# Substitutions in an antibody Fv designed against a TfoX/Sxy family protein

Target, a TfoX/Sxy family protein or one domain of it: MGTRAETMDFLTDQLTALPNIRTRKMFGEYCLYCDDKPVAFVCDDELFVKPTEAGREYIGDPVEAPAYPGSKMYYLVSGDRWEDREWITGLIDVTATALPPAKPKPKPKPKPKTPAKPKPKPT

Starting Fv: VH: QVQLQQSGPRLVRPSQTLSLTCAISGDSINSDSVIWSWIRQSPSRGLEWLGRTMQFMGGENDYAVSVKSRITVNPDTSRNQFTLQLNSVTPEDTALYYCARDGVKRGAFDIWGQGTLVTVSS VL: QSALTQPASVSGSPGQSITISCTGTSSDVRSLNYVSWYQQHPDKAPKVLLYETSKRYSGVSSRFSGSKSGNTASLTISGLQAEDQADYHCSSWSTRNSWVFGGGTKLTVL

Structure prediction before any mutation:
């Protein structure tokens, strides 16, 4: 099935008050980032928020479900809750705040240099 | 034509570390649509999932509770491979070890390595 | 003993149908989430047959079918053939965030 672009457009429009909202498409679904932290999956047009103590308290008795076959449990948030801009913004904010800082990506190792034959240039 | 090619020692002494490597061809360890696992098989316990690594969503490893204190799965993106380290082995760790690929959307192991029989014996 | 219980062995004659059960006996697997089935011939790695209870992988014969009812999943092989003689394994995703395999079933074709 997968997640439609319209779903992501709606969700990101709801979150414009938050700094550094990014999405990344993967396996036909999306990952949502806030402050470079992965905070949620959007799978089959449903929002699955990373579980945190603050997020549990914010939602109040959240529904837990896997986002994909074999995933850990996430908080499944129904689409009608996203229509409340202040509510969904608050949830993403408290979740990002509770998660550890994003790890810096390791720098790529320099590739071993292979000898390259020089190409003659016409003058 | 994805293939998983395993390598590593076949005999390990008790209390030592078991180390195995799975080299990937025809696919990428960085794929956003697959997960890479280690599974072992013994006559007494059958097939037993040990752990996995995935590179999407910032990278993540998960381990079976039974081995969680002793296991590490390490991706090596530069060599397109991943490894298993199992510390403090006992004869109960004697098994046929497989690496396997799991498709995220399907949740099933569709590509398996050839298997490596590891004997833990004094 | 595995939390997914399979019969140790089943047998059938060529042309018959047989069914192999996979029962979730503990609370962490009783729901049978994301059941898959594997065929394993001697000295070979397992080969996936079904995923999500009943969906066949590409190239798997329609003679293999799957179902689930309550805490039991079933693999049915119709039109049994000699090359179906193998070990069969089920798997499910545990609520403890791990894959669990059944103990395996040896199918003998008589």

Numbering is sequential along each chain. Binder residues carry VH or VL, and unprefixed residues belong to the target. All structures and outcomes were computed, and none was measured in a laboratory.

The starting Fv covered a hydrophobic patch around M26, F27 and F41, together with the loop from P66 to K72. VH engaged the patch, Y68 and G70, and formed salt bridges with R24, E29, D44 and K72. VL lay along the loop.

## Design 1: VH M54Y and VH M57G

In CDR-H2, VH M54 grazed Y68, while VH M57 rested against C31, P38, F41 and K50. The pair was predicted to bind better and became the working design. VH Y54 brushed Y68 and K72, and VH G57 made only light contacts. Reduced packing did not explain the gain, and neither substitution was tested alone.

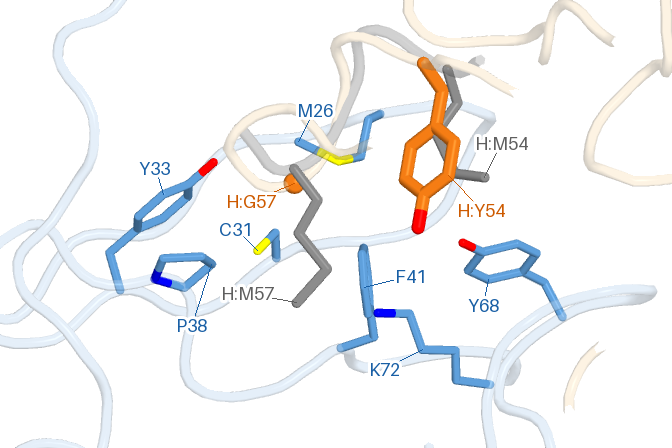
VH M57G and VH M54Y are shown near C31, P38, F41 and Y68, with old side chains gray, new ones orange and target residues blue. Here and below, any dashes link polar atoms that lie close in one sampled model; the description keeps to bonds found in a majority of the models.

## Design 2: VH D32W and VH S33I

VH D32 in CDR-H1 paired with R24 and leaned on M26, and VH S33 skimmed F27. Computed binding fell sharply. The Fv could not be placed reliably, perhaps because two bulky hydrophobic residues suited this charged edge poorly.

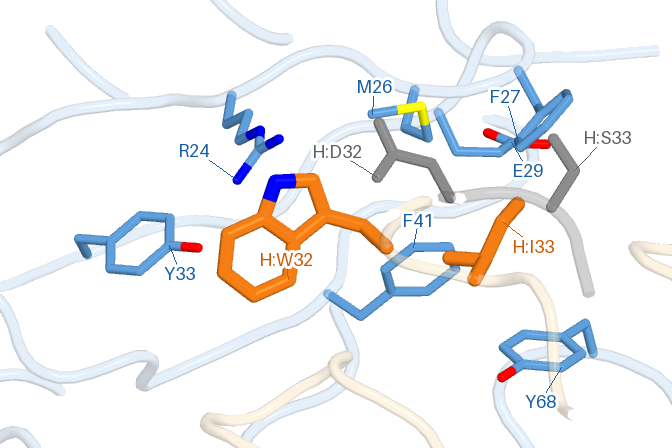
VH D32W and VH S33I appear with R24, M26 and F27.

## Design 3: VH S33R and VH K105D

VH S33 lightly touched F27, whereas VH K105 in CDR-H3 packed against it and formed a salt bridge with E29. This design was predicted to bind worse. VH R33 still only grazed F27, VH D105 merely brushed P69, and VH D32 lost its bridge to R24. An aspartate near acidic E29 was probably repelled.

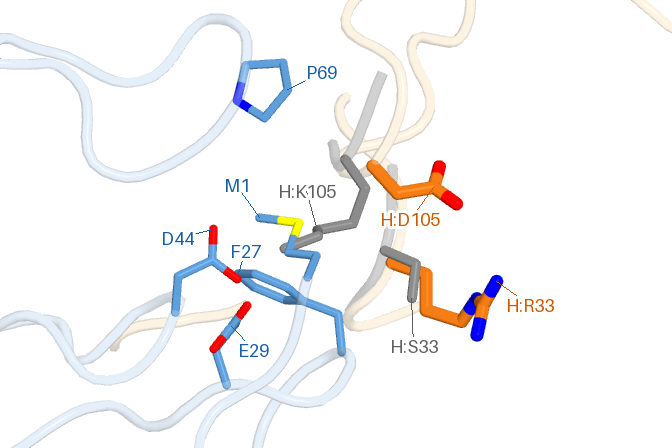
VH K105D and VH S33R are drawn with F27, E29, D44 and P69.

## Design 4: VH F56N, VH G59F and VL Y34F

VH F56 sat among M26, F27, F41 and Y68, VH G59 just reached K103, and VL Y34 in CDR-L1 lay against P66 and P69. The combination was computed to be highly unfavorable, with no dependable binding geometry. Removing an aromatic ring from the hydrophobic patch was a plausible cause, though not an isolated one.

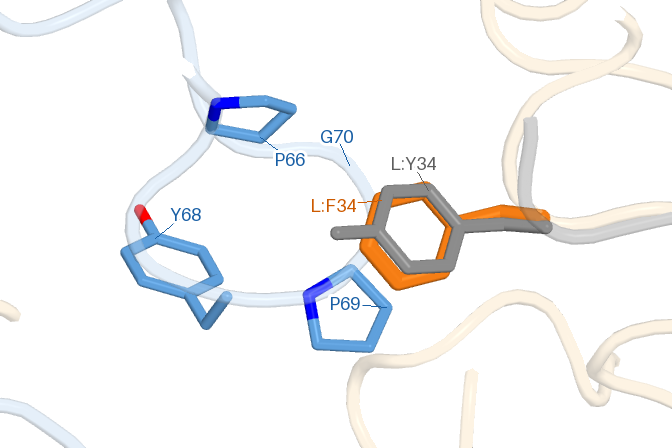
VL Y34F is overlaid on the working design's pose beside P66, Y68 and P69.

## Design 5: VH S28G and VH V104K

VH S28 had no persistent contact, while VH V104 in CDR-H3 nestled against F27 and Y68. By the model, the variant was far less likely to bind. VH K104 retained only F27, VH F56 and VH K105 both left that ring, and the E29 bridge broke. Contacts formed between VH E60 and K50 and between VH K105 and Y68, but a charge amid the aromatics probably disrupted more than it added.

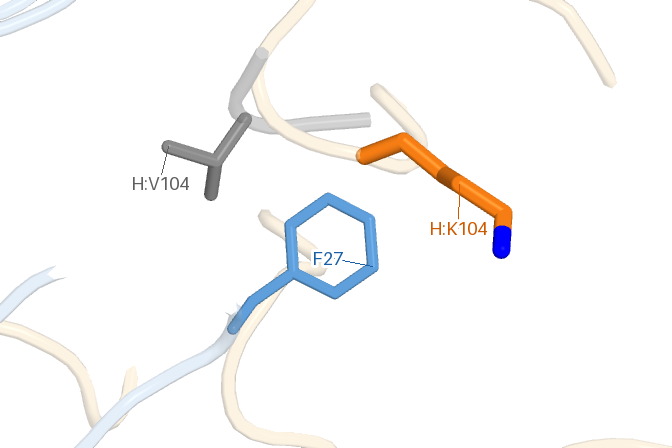
VH V104K is shown at F27, with the earlier binder superposed on the new pose.

## Design 6: VH G58Y, VH E60Y and VH V104L

VH G58 skimmed Y33, P38 and K103, VH E60 paired with K72, and VH V104 contacted F27 and Y68. These substitutions were predicted to be severely damaging. The complex was too uncertain to read, but crowding by larger side chains or loss of the acid may have contributed.

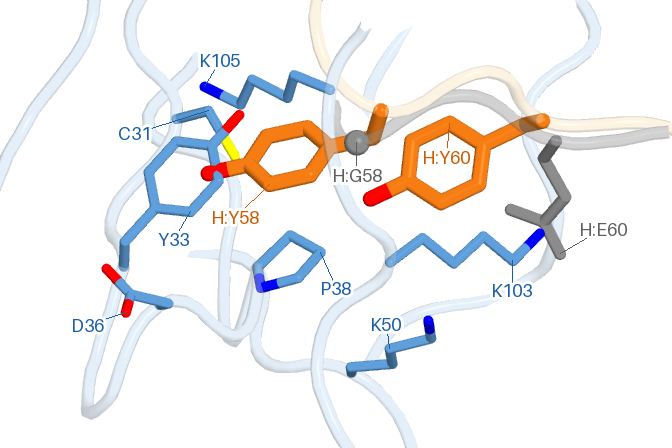
VH G58Y and VH E60Y are overlaid on the working design's pose near Y33, P38, K50 and K103.

## Design 7: VH G103E and VL L32F

Neither VH G103 in CDR-H3 nor VL L32 in CDR-L1 touched the target consistently. Computed binding went up, and both substitutions entered the working design. VL F32 settled against P66 and M73, and VH K105 regained a bridge to D44. The added nonpolar contact probably helped, although VH E103, still without a steady partner, could have acted indirectly.

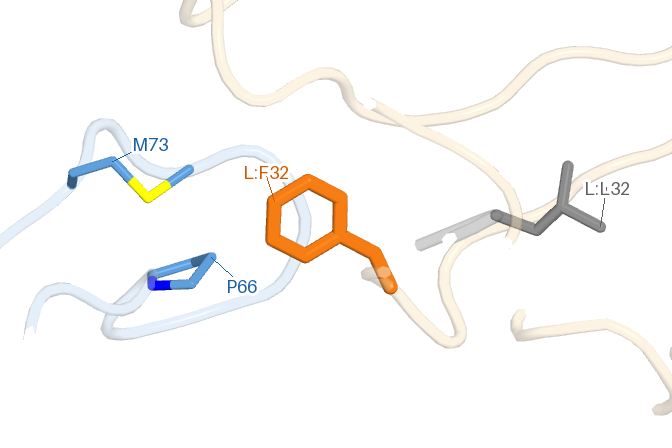
VL L32F is shown with P66 and M73, with the earlier binder superposed on the new pose.

## Design 8: VH Y54R, VH G59S and VL Y34L

VH Y54 brushed Y68 and K72, VH G59 grazed K103, and VL Y34 covered P66 and P69. Predicted binding was much worse, and no trustworthy arrangement emerged. Aromatic rings stack well on proline, so leucine may have been a poor replacement. An arginine near K72 may also have been repelled.

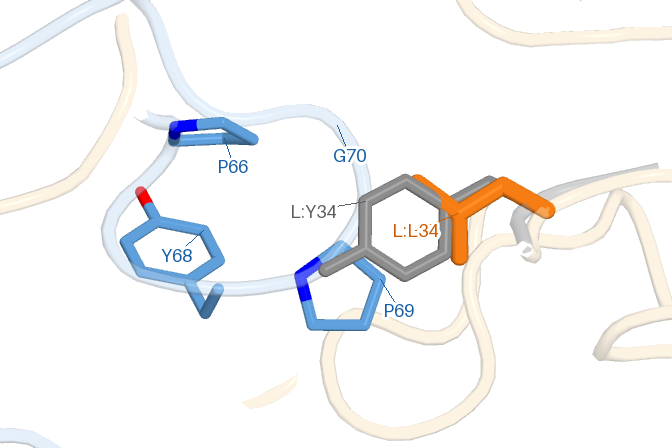
VL Y34L appears with P66, Y68, P69 and G70.

## Design 9: VH R52L and VH Y54F

VH R52 in CDR-H2 hydrogen-bonded to the G70 backbone, and VH Y54 lightly touched Y68 and K72. The change was computed to be unfavorable. VH L52 made no lasting contact, and VH F54 grazed only Y68. The lost hydrogen bond probably outweighed new packing of VH E60 against K72 and VL W99 against P69.

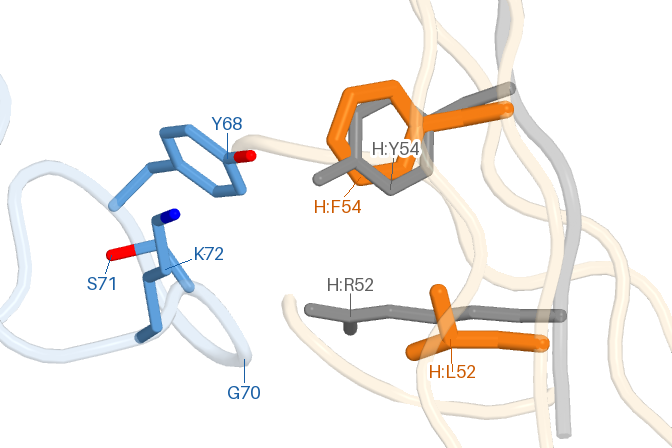
VH R52L and VH Y54F are drawn beside Y68, G70 and K72.

## Design 10: VH G26Y and VL N97W

VH G26 had no regular partner, while VL N97 in CDR-L3 rested on K72. The model made binding far less likely. VH Y26 remained unengaged, VL W97 contacted M73 instead of K72, and framework residue VH D62 stopped packing against K72. The large indole may have disturbed the polar surroundings of that lysine.

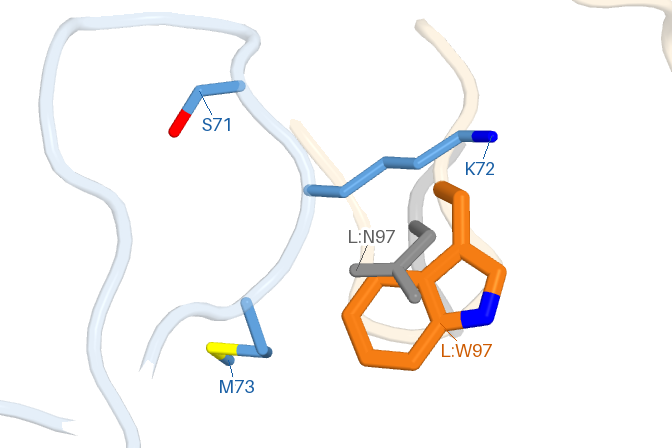
VL N97W is shown with S71, K72 and M73.

## Design 11: VH F56W and VH R106I

VH F56 contacted M26, F27, F41 and Y68, and VH R106 in CDR-H3 skimmed P69. Computed binding went down. Both new residues kept the same partners, while VH K105 lost its D44 bridge. These small differences did not clearly explain the decline.

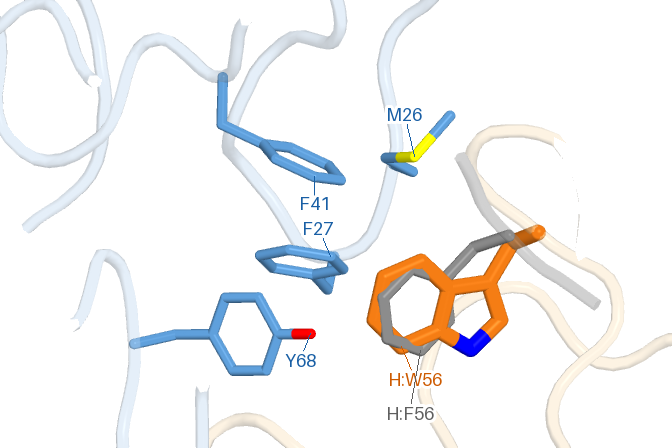
VH F56W appears among M26, F27, F41 and Y68.

## Design 12: VH S33R and VH G57F

VH S33 grazed F27, and VH G57 lay loosely over the surface around C31, P38 and F41. The pair was predicted to be tolerated, with little change, and was not carried forward. VH R33 pressed against F27, and VH F57 against C31, P38, A40, F41 and Y74, while the D44 bridge disappeared. There was evidently room for a ring, but more packing brought no net gain.

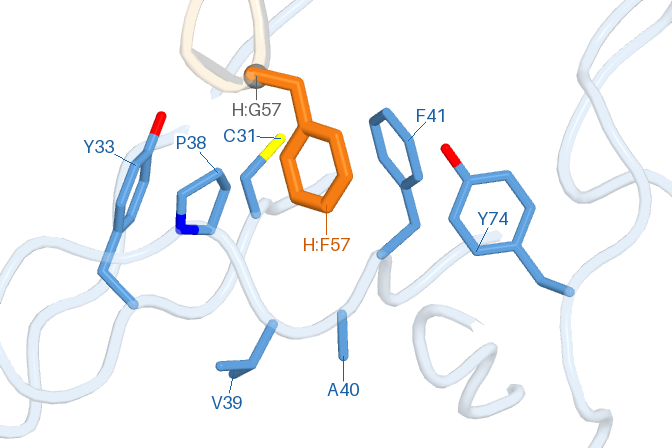
VH G57F is drawn with C31, P38, A40, F41 and Y74.

## Design 13: VH D32E, VH K105I and VH G107I

VH D32 leaned on M26, VH K105 lay against F27 while bridging E29 and D44, and VH G107 brushed P69. A large drop in computed binding followed. VH E32 paired with R24, VH I107 packed against P69, and the VH G58 backbone hydrogen-bonded to Y33. However, VH I105 only grazed M1 and F27, VL Y34 left P66, and VL W99 left G70. Losing the lysine's contacts and loosening VL probably outweighed the additions.

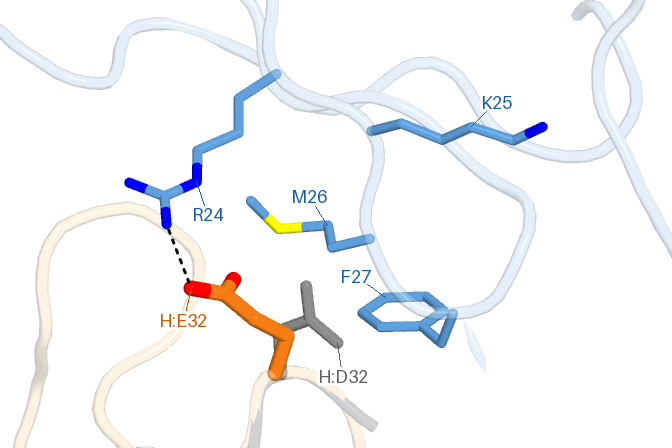
VH D32E is shown near R24, M26 and F27.

## Design 14: VH V104F and VL W99Y

VH V104 sat against F27 and Y68, and VL W99 in CDR-L3 covered G70. The result was computed to be strongly unfavorable. VH F104 added E29 to its partners, but VL Y99 scarcely reached G70. VH D32 lost M26, VH F56 lost F27, and the D44 bridge broke. The phenylalanine may have displaced its neighbors, and tyrosine offered the loop a smaller face.

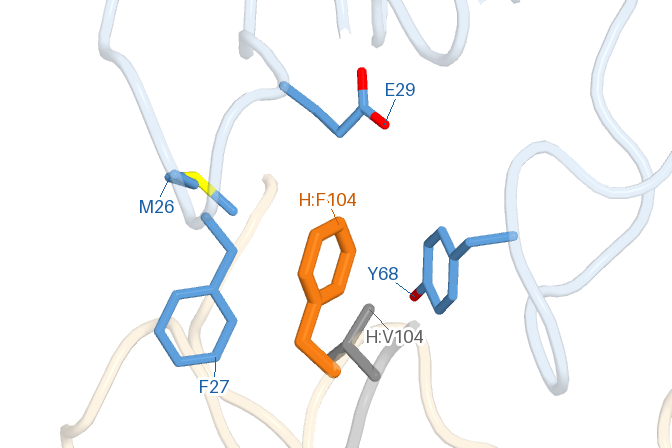
VH V104F appears with M26, F27, E29 and Y68.

## Design 15: VH F56T, VH G58L and VL N97H

VH F56 occupied the hydrophobic patch, VH G58 skimmed Y33, P38 and K103, and VL N97 contacted K72. This design was predicted to bind far worse, and its placement was unresolved. As in design 4, loss of the ring at VH 56 was a likely contributor, confounded by the other substitutions.

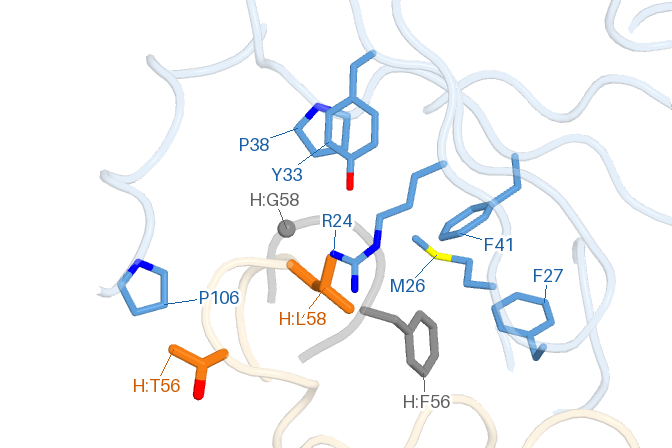
VH F56T and VH G58L are overlaid on the working design's pose near M26, F27, Y33 and F41.

## Design 16: VH D102S, VL S31R and VL N33D

VH D102 in CDR-H3, and VL S31 and VL N33 in CDR-L1, all lacked steady target contacts. Together, the substitutions were predicted to be advantageous and were kept. VL R31 hydrogen-bonded to the E64 backbone, the other two remained unengaged, and VH K105 lost its D44 bridge. The long arginine plausibly extended the hold on the loop, although its effect was not isolated.

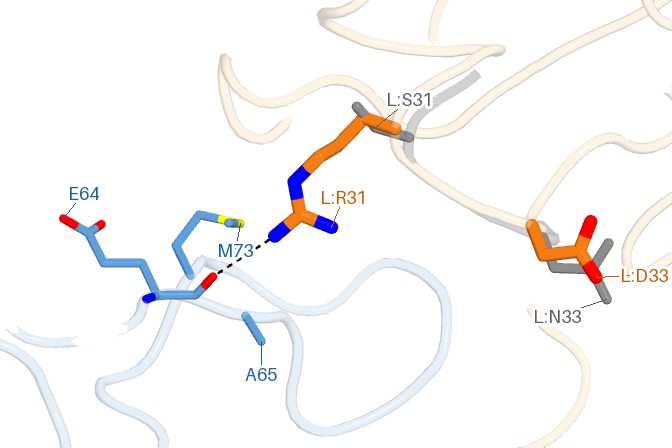
VL S31R and VL N33D are drawn with E64, A65 and M73.

## The resulting Fv

Design 16 was the best overall: VH: QVQLQQSGPRLVRPSQTLSLTCAISGDSINSDSVIWSWIRQSPSRGLEWLGRTYQFGGGENDYAVSVKSRITVNPDTSRNQFTLQLNSVTPEDTALYYCARSEVKRGAFDIWGQGTLVTVSS VL: QSALTQPASVSGSPGQSITISCTGTSSDVRRFDYVSWYQQHPDKAPKVLLYETSKRYSGVSSRFSGSKSGNTASLTISGLQAEDQADYHCSSWSTRNSWVFGGGTKLTVL

It carried VH M54Y, VH M57G, VH D102S, VH G103E, VL S31R, VL L32F and VL N33D. Its interface was modelled with confidence, and it was predicted to bind far better than the starting Fv.

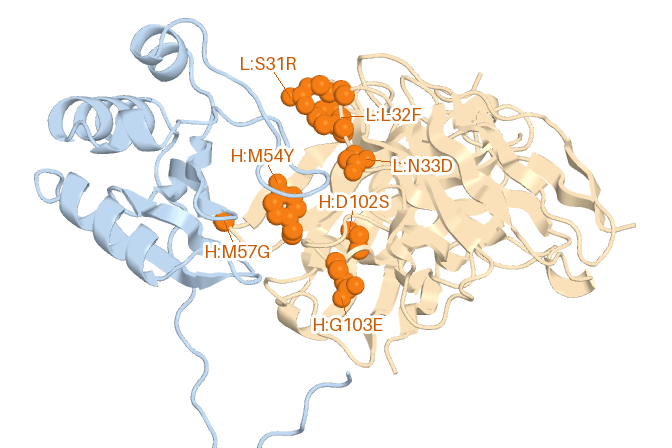
The whole complex is shown with the target pale blue, the binder pale orange and side chains that differ from the start as orange spheres.

## What the predictions favored

Because substitutions always came in groups, preferences at single positions remained inferences. Around F27 and Y68, the predictions favored phenylalanine at VH 56 and a compact valine at VH 104. Lysine suited VH 105, perhaps partly for its packing against F27, since the final interface lacked its salt bridges.

Along the target loop, the predictions favored aromatic faces: VL F32 and VL Y34 at the prolines, and VL W93 and VL W99 at G70. Backbone hydrogen bonds came from VH R52, VL R31, VL W93 and VL N97, while acidic VH E60 and VH D62 complemented K72. Two of the three gains coincided with new CDR-L1 contacts from previously unengaged positions, and VH 57 accepted very different sizes.

The predictions disfavored designs that replaced VH F56, enlarged or charged VH 104, put bulk at VH 58 or VL 97, or traded charged contact residues for hydrophobic ones. Extra contacts were best sought at the rim, leaving the packing around F27 and the loop intact.